# Reading a minibinder interface on a GIN domain protein

The target is a putative auto-transporter adhesin head GIN domain-containing protein from Alphaproteobacteria, possibly a single domain of it: MRNWTMAALPLALAMTVTACSGADRKDGERTGKGAAAQPADAGPTTTQTYALTGFTEVKVAGPDDVTIRRGDAFSISAKGPQAVLDRLEIEVDGPTLSIGRKREGFSFSSREDNDVEITITMPRLTGARLTGSGSIDADSMDGDAVEAVVTGSGDLKVAKLTAKRADISVSGSGDIEIGGGTVDAGEYGVTGSGDIDADGLVARTLEVSVTGSGNVEAQASGTADVSILGSGDVTLGGGAKCSSREVGSGTVTCK

The starting design is a 65-residue minibinder: VFSRNSEIVRALRRGQRSLIDLYNLLKKKRDDGDGDNGEVLEAMMREIMRMLDAMREEIVRLQAQ

Predicted complex (target, then binder):
């Protein structure tokens, strides 16, 4: 929420841009002028469905935003301009649903490719992998072994994670957030400048590795083993007995 | 394959942990020590850092696949 209501009026004398500080934005009621990137003729928005079933893992490569909800039946829909939907590749290989884009001969179509909403319903999500700049938003993950991986600059969010073992990993500048849940044994890794925020997820045993400048926030109740190479920071709550080693300027805080 | 690369990444991270422990032990030995071994210890520490960095690069490469 950022209304910069600078009553300080334009220094008319100085004709500063102060004039843009106030009510000027109102004539921008049609104000998308200038800044509006009119979508080219991408076509009308449509919805496609995909009759794929049997997967427990989802891999997203590219810029697309994917929402995953737990439900008894499999359902996959993509909503957006038909021209962009025609570029999607969605397929199942073994246990994995892969979502990506067709390889392009030229970069011509890069101008309007972000108006796609992909929604998945599936009975159980045990693996989520995001490569690129898109996003995955899942309401739950559960299983004996669960894996959440971000490579690149995208964001992966899981509202609740329950597992015997969880492997949570970021490479690059993206982020993973786990809102709640429990695991018996967690292995969290950051390589690069991205972050893992697992403050709502309680691990009985935890191993954390950070290489680079990214940060990890987590909860451990029994034991935790932390390694840092670089300048990143690890903050653990939950009262675990901690053991750590650092090379560089990074710090470990166990509370 | 989804889980194969993840297993290699986990092994690389465990290897890095052991090398960090070794690096710090060598650093302590250098810092406590009689100065006769200082150049040898520093050379070993540099090689460990090169290995740690190569392992970091491989982790990034595997996770991008």
């Amino acid at each position: 929420m950022r209304n910069w209501t600078m009553a300080a009026l334009p220094l008319a004398l100085a004709m500063t841009v102060t004039a843009c500080s106030g009510a000027d934005r109102k004539d921008g009621e049609r104000t998308g002028k200038g800044a509006a990137a009119q979508p080219a003729d991408a076509g009308p928005t449509t919805t496609q469905t995909y009759a794929l079933t049997g997967f427990t893992e989802v891999k997203v490569a590219g810029p697309d935003d994917v929402t995953i909800r737990r439900g008894d039946a499999f359902s996959i829909s993509a909503k957006g301009p038909q021209a962009v939907l025609d570029r999607l590749e969605i397929e199942v290989d073994g246990p994995t649903l892969s979502i990506g884009r067709k390889r392009e001969g030229f970069s011509f179509s890069s101008r309007e490719d972000n108006d796609v909403e992909i929604t998945i319903t599936m009975p159980r999500l045990t693996g989520a992998r995001l490569t690129g700049s898109g996003s995955i938003d899942a309401d739950s993950m559960d299983g004996d072994a669960v894996e959440a991986v971000v490579t690149g600059s995208g964001d992966l969010k899981v509202a609740k994670l329950t597992a015997k073992r969880a492997d949570i990993s970021v490479s690059g500048s993206g982020d993973i957030e786990i809102g709640g849940g429990t695991v018996d044994a967690g292995e969290y890794g950051v390589t690069g400048s991205g972050d893992i925020d697992a403050d709502g997820l309680v691990a009985r045993t935890l191993e954390v590795s950070v290489t680079g400048s990214g940060n990890v926030e987590a909860q451990a109740s029994g034991t935790a083993d932390v390694s840092i190479l670089g300048s990143g920071d690890v903050t653990l709550g939950g009262g675990a007995k901690c053991s750590s080693r650092e090379v560089g300027s990074g710090t470990v805080t166990c509370k | 394959v989804f889980s194969r690369n993840s297993e290699i990444v986990r092994a690389l991270r465990r290897g890095q942990r052991s090398l960090i422990d070794l690096y710090n032990l060598l650093k302590k030995k250098r810092d406590d020590g009689d100065g006769d071994n200082g150049e040898v210890l520093e050379a070993m520490m540099r090689e460990i850092m090169r290995m740690l960095d190569a392992m970091r690069e491989e982790i990034v490469r595997l996770q991008a696949q």

The site lies across the target's β-strands. Binder helix 1 runs from the target's acidic E147, D167, E187 and E207 to its R245 and V247. Helix 2 covers the target's hydrophobic L229 and small polar residues, including T151, S169, S171, T191 and T211.

All structures and changes in binding described here are computed, not measured. Each round alters the binder and is compared with the parent sequence, the best design so far.

## Round 1

Would D to E at position 21 be a step backward for this binder?

Result: No, predicted binding more or less stands still, and the parent sequence stays. Binder D21, in helix 1, rests against target R245 and forms a salt bridge with it. E21 does the same, suggesting that the pairing tolerates an extra methylene group.

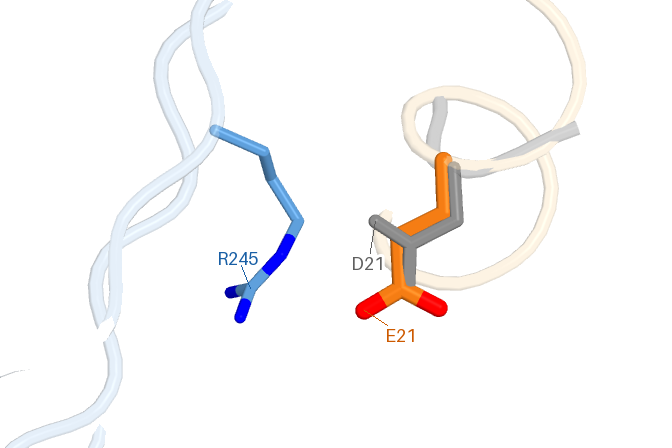
D to E at position 21 is shown near target R245, with the old side chain gray, the new one orange and the target's residues blue. The close-ups each come from a single predicted structure, whose polar contacts are dashed; only those that persist from model to model count as bonds in the text.

## Round 2

True or false: would R to Y at position 14, M to N at position 49 and R to H at position 56 together favor binding?

Result: False; they are predicted to disfavor it strongly and are dropped. In the parent sequence, binder R14 forms salt bridges with target E187 and E207, binder M49 meets target L229, and binder R56 lies against target T191 and T211. The variant cannot be placed reliably, so its contacts are unknown. Losing a positive charge and a hydrophobic side chain could both matter, but no change is isolated.

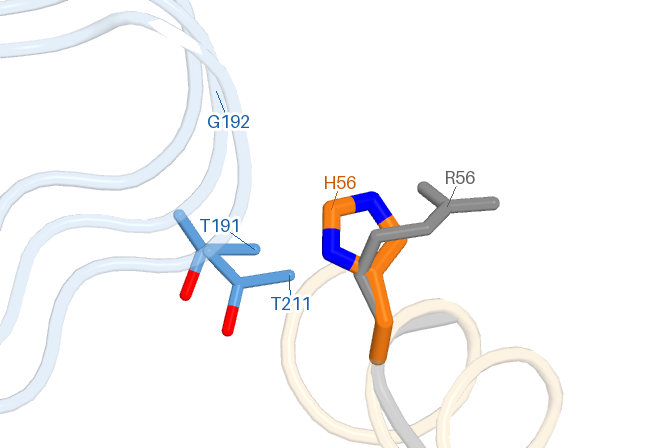
R to H at position 56 is shown with target T191, G192 and T211.

## Round 3

Does the binder lose or gain affinity with Q to S at position 63?

Result: Neither, by prediction, so Q63 stays. On helix 2, binder Q63 hydrogen-bonds to target S169 and S171 and has a backbone hydrogen bond with target T151. The shorter serine keeps all but the S169 bond. Elsewhere, binder R10 gains a salt bridge with target E187 while binder V60 loses touch with target T191, so gains and losses may cancel.

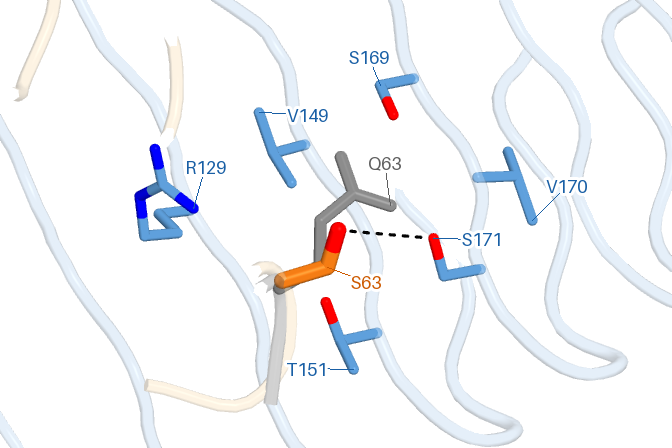
Q to S at position 63 is shown with target T151, S169 and S171.

## Round 4

How would you rate Y to F at position 23, M to V at position 49 and I to S at position 59, taken together?

Result: Very harmful to predicted binding, and not kept. Beforehand, binder Y23 touches target V247, binder M49 touches target L229, and binder I59 only grazes target S171 and T191. No dependable complex emerges for the variant. Valine may fall short of L229, or serine may destabilize helix 2, but these possibilities cannot be separated.

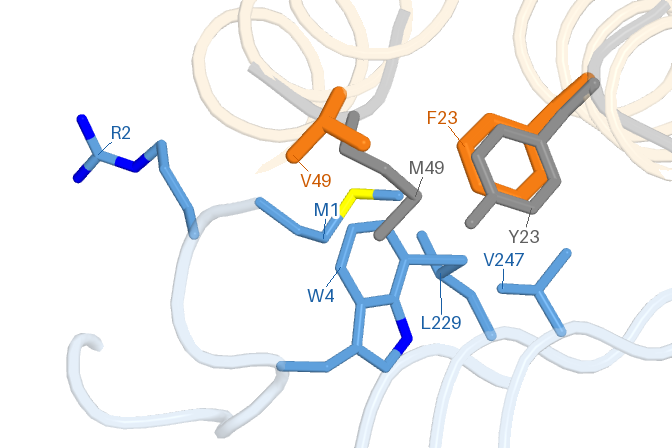
Y to F at position 23 and M to V at position 49 are shown with target residues including L229 and V247.

## Round 5

Would F to V at position 2, I to V at position 20 and A to G at position 64 set this binder back?

Result: Yes, predicted binding worsens greatly, and the parent sequence stays. Binder F2 sits against target E57, G127 and R129, and binder I20 against target R245 and V247, while binder A64 brushes target T131 and T151. The variant's placement is uncertain. Every change shrinks a side chain, so lost nonpolar contact is a plausible shared cause.

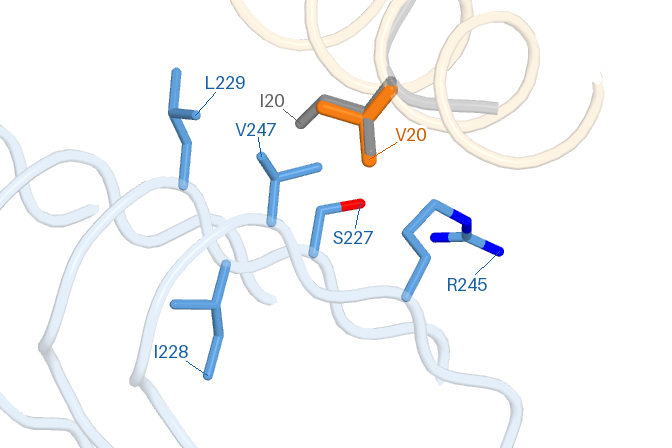
I to V at position 20 is shown with target L229, R245 and V247.

## Round 6

True or false: would S to T at position 6 favor binding to the target?

Result: True; predicted binding improves, and T6 is carried forward. Binder S6, in helix 1, hydrogen-bonds to target E147. Threonine keeps that bond, adds one to target R129 and fits against target E147 and D167. Binder F2 also gains contact with target A145, R165 and A166. The added methyl group probably improves the fit without sacrificing the hydroxyl.

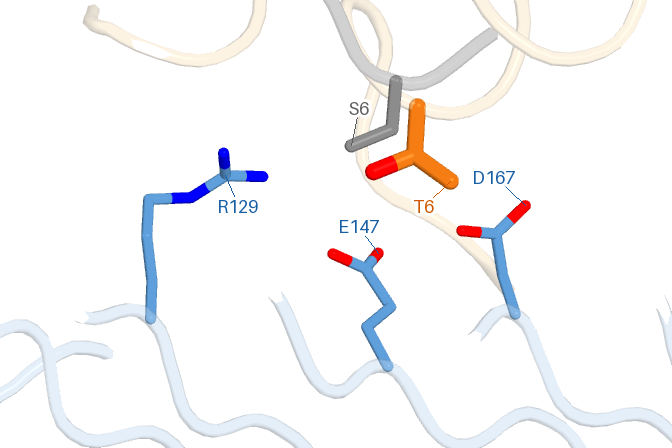
S to T at position 6 is shown with target R129, E147 and D167.

## Round 7

Is affinity lost or gained with I to L at position 20, D to N at position 53 and Q to N at position 63?

Result: Predicted affinity rises, and all three changes are kept. In this parent sequence, binder I20 contacts target R245, whereas L20 also reaches target L229 and V247. Binder position 53 makes no lasting contact either way, and N63 preserves the contacts of Q63. Among other shifts, binder S3 gains a hydrogen bond to target E147. Leucine's shape may suit the hydrophobic patch better, although its contribution is not tested alone.

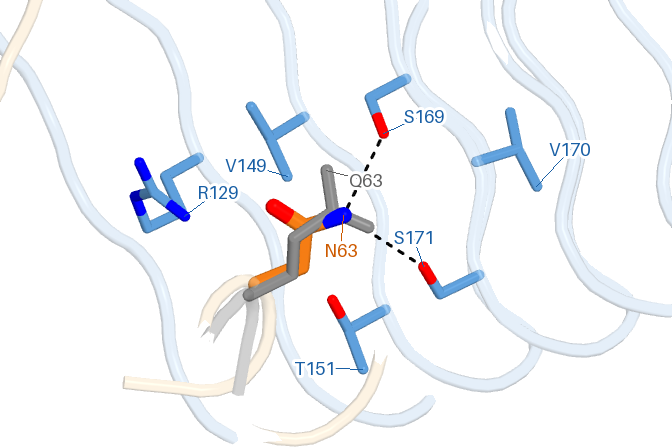
Q to N at position 63 is shown with target R129, V149, T151, S169 and S171.

## Round 8

How does D to Q at position 21 rate as a change to binding?

Result: Very harmful, the prediction says, so D21 stays. Its salt bridge with target R245 disappears, and neutral glutamine hardly reaches that residue. Binder F2 also shifts from target A145, R165 and A166 back to E57 and G127. Since glutamate is tolerated in round 1, charge appears to matter more than length here.

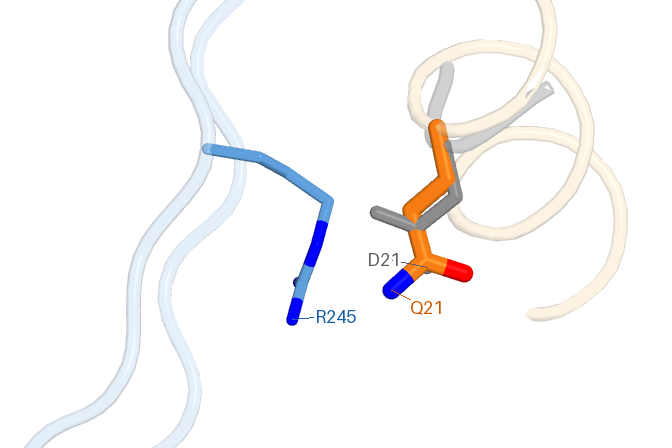
D to Q at position 21 is shown with target R245.

## Round 9

Would R to E at position 17 with R to L at position 56 be a step backward?

Result: Yes, modelled binding is far worse, and both are discarded. Binder R17 forms a salt bridge with target E207 despite lying near the positive target R245, and binder R56 contacts target T191 and T211. The variant has no trustworthy bound arrangement. Repulsion between binder E17 and target E207 is a reasonable suspect, though the leucine may contribute.

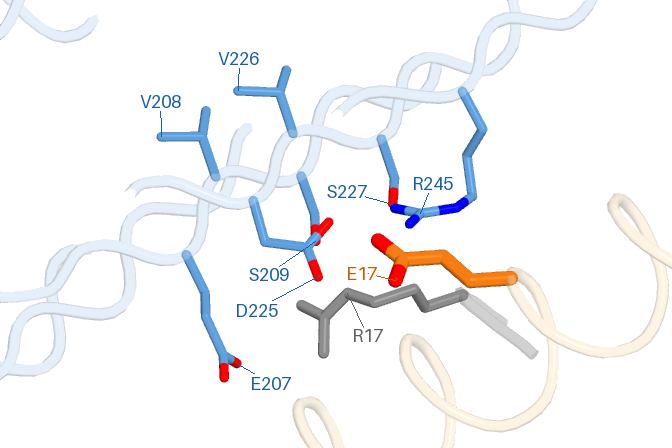
R to E at position 17 is shown with target E207, D225 and R245, with the variant laid onto the earlier design's pose.

## Round 10

True or false: would R to Y at position 10 with D to Y at position 21 favor binding?

Result: False; the pair is expected to disfavor it heavily and is not kept. Binder R10 forms salt bridges with target D167 and E187, as binder D21 does with target R245. The new contacts cannot be established, but bulky, neutral tyrosines cannot replace these charge pairs, which probably explains the loss.

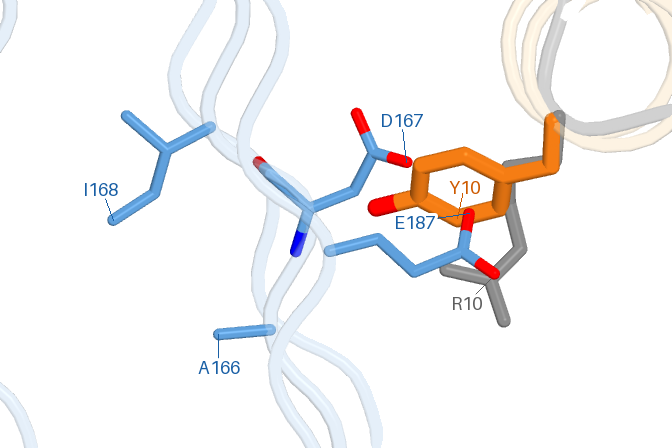
R to Y at position 10 is overlaid on the earlier design's pose beside target D167 and E187.

## Round 11

Does a variant with R to P at position 4, N to L at position 24 and L to E at position 25 lose or gain affinity?

Result: It gains predicted affinity and becomes the parent sequence. Binder N24 only skims target R245, E246 and V247, while L24 settles against R245 and V247. Leucine plausibly suits the valine and the arginine's aliphatic stem. Binder positions 4 and 25 have no persistent target contact before or after, but could help indirectly.

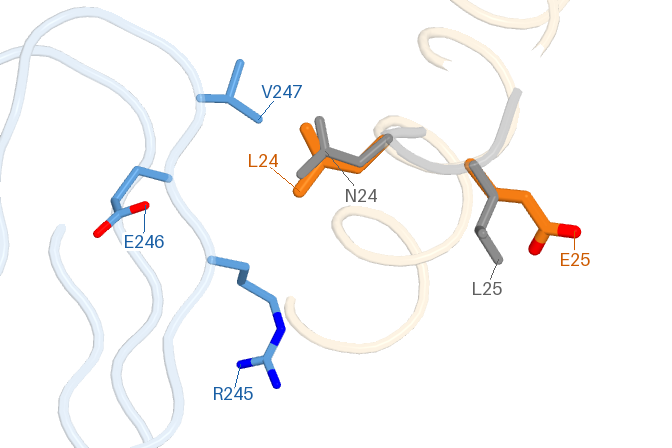
N to L at position 24 and L to E at position 25 are shown with target R245, E246 and V247.

## Round 12

How would you rate R to D at position 56?

Result: Most likely neutral, with predicted binding about the same, so R56 remains in the parent sequence. Both side chains lie against target T191 and T211. These threonines are uncharged, which may explain why reversing the charge matters so little.

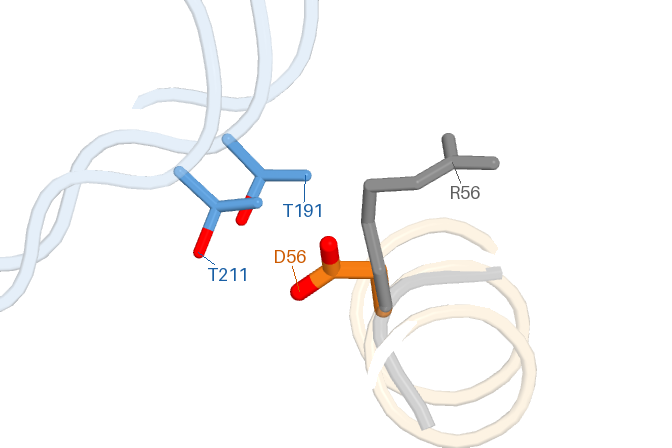
R to D at position 56 is shown with target T191 and T211.

## Round 13

Would R to D at position 10 be a step backward?

Result: Yes, predicted binding falls sharply, and R10 stays. The arginine pairs with target D167 and E187, whereas the variant finds no convincing position on the target. Aspartate would face those acids with a like charge, and the nearby target R165 apparently cannot compensate. This fits round 10, where the positive charge is also removed.

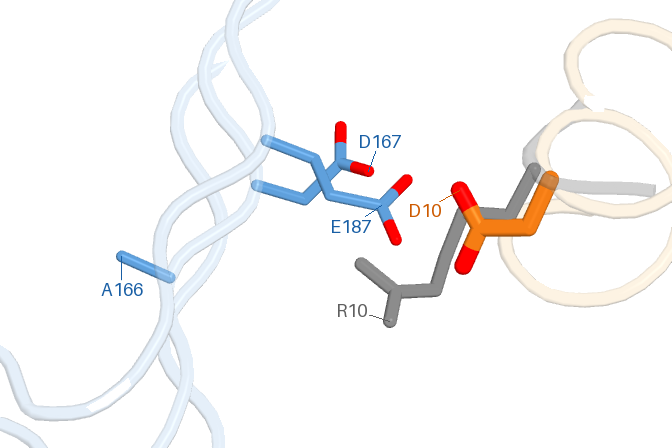
R to D at position 10 is overlaid on the earlier design's pose beside target A166, D167 and E187.

## Round 14

True or false: would R to Q at position 13, Q to H at position 16 and R to K at position 17 together favor binding?

Result: False; computed binding is much weaker, and none is kept. Binder R13 hydrogen-bonds to target S169 and contacts target G189, while Q13 only brushes target G189 and S209. Binder position 16 trades a faint touch on target T211 for contact with target L229, and binder K17 retains the salt bridge to target E207. The lost R13 contacts are the most visible cost, but the other changes may share responsibility.

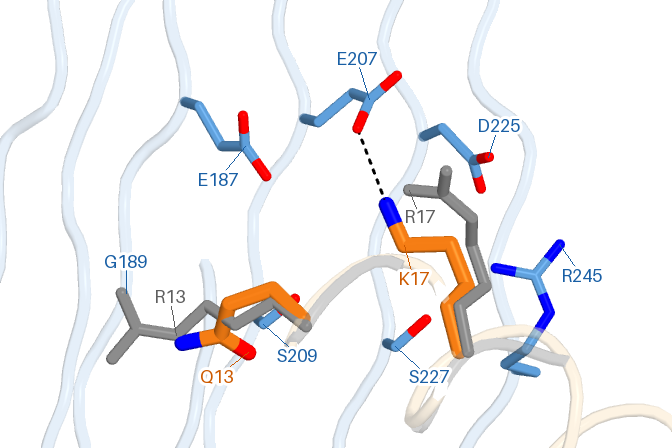
R to K at position 17 and R to Q at position 13 are shown with target G189, E207, S209 and R245.

## Round 15

Does N to E at position 63 bring a loss or a gain in affinity?

Result: A large predicted loss, so N63 stays. It hydrogen-bonds to target S169 and S171, touches target V149 and has backbone hydrogen bonds with target R129 and T151. The variant cannot be positioned with confidence. Since neutral glutamine, serine and asparagine are all accommodated, the cost may lie in partly burying a charge.

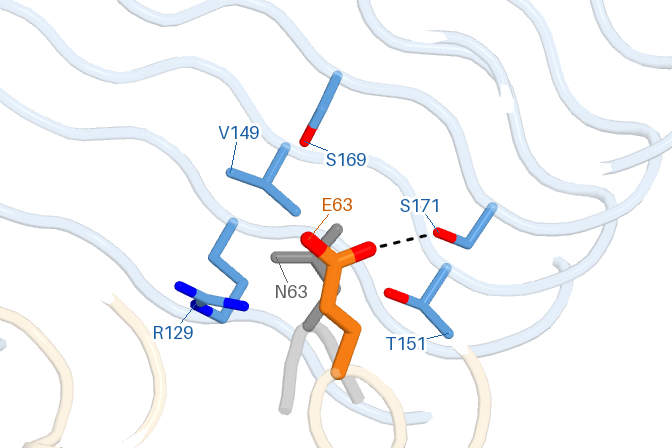
N to E at position 63 is shown with target R129, V149, T151, S169 and S171.

## Round 16

How would you rate V to Q at position 1 with R to A at position 56?

Result: Beneficial to predicted binding, and both are kept. Binder V1 grazes target A145 and R165, and Q1 grazes only A145. Binder A56 largely gives up the arginine's contact with target T191 and T211. The contacts do not explain the gain, and neither change can be credited alone.

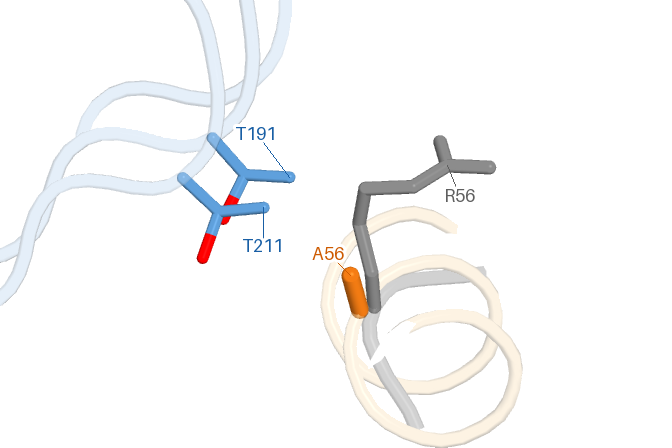
R to A at position 56 is shown with target T191 and T211.

## What this target wants from a binder

The best design comes from round 16: QFSPNTEIVRALRRGQRSLLDLYLELKKKRDDGDGDNGEVLEAMMREIMRMLNAMAEEIVRLNAQ

It carries Q1, P4, T6, L20, L24, E25, N53, A56 and N63. It is predicted to bind far better than the starting design, with a confidently modelled interface.

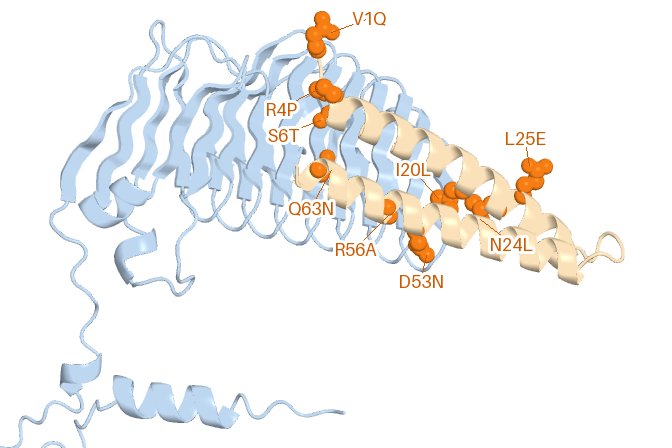
The whole final complex is shown with the target pale blue, the binder pale orange and the side chains that differ from the start as orange spheres.

The predictions favor matched charges along helix 1: binder R10 facing target D167 and E187, and an acid at binder position 21 facing target R245. Combined changes also suggest keeping binder R13 near target S169, and R17 near target E207. Threonine is favored over serine at binder position 6, beside target R129 and E147.

Nonpolar contacts appear useful too, though that evidence comes from grouped changes. Binder F2 lies near target A145 and A166, binder L20, Y23 and L24 gather around target V247, and binder M49 and L52 cover target L229. On helix 2, position 63 suits a neutral hydrogen-bonding side chain, while position 56 needs neither bulk nor positive charge.

The predictions argue against an acid at binder position 10 or 63, removing the negative charge at position 21, and shrinking several hydrophobic interface residues at once.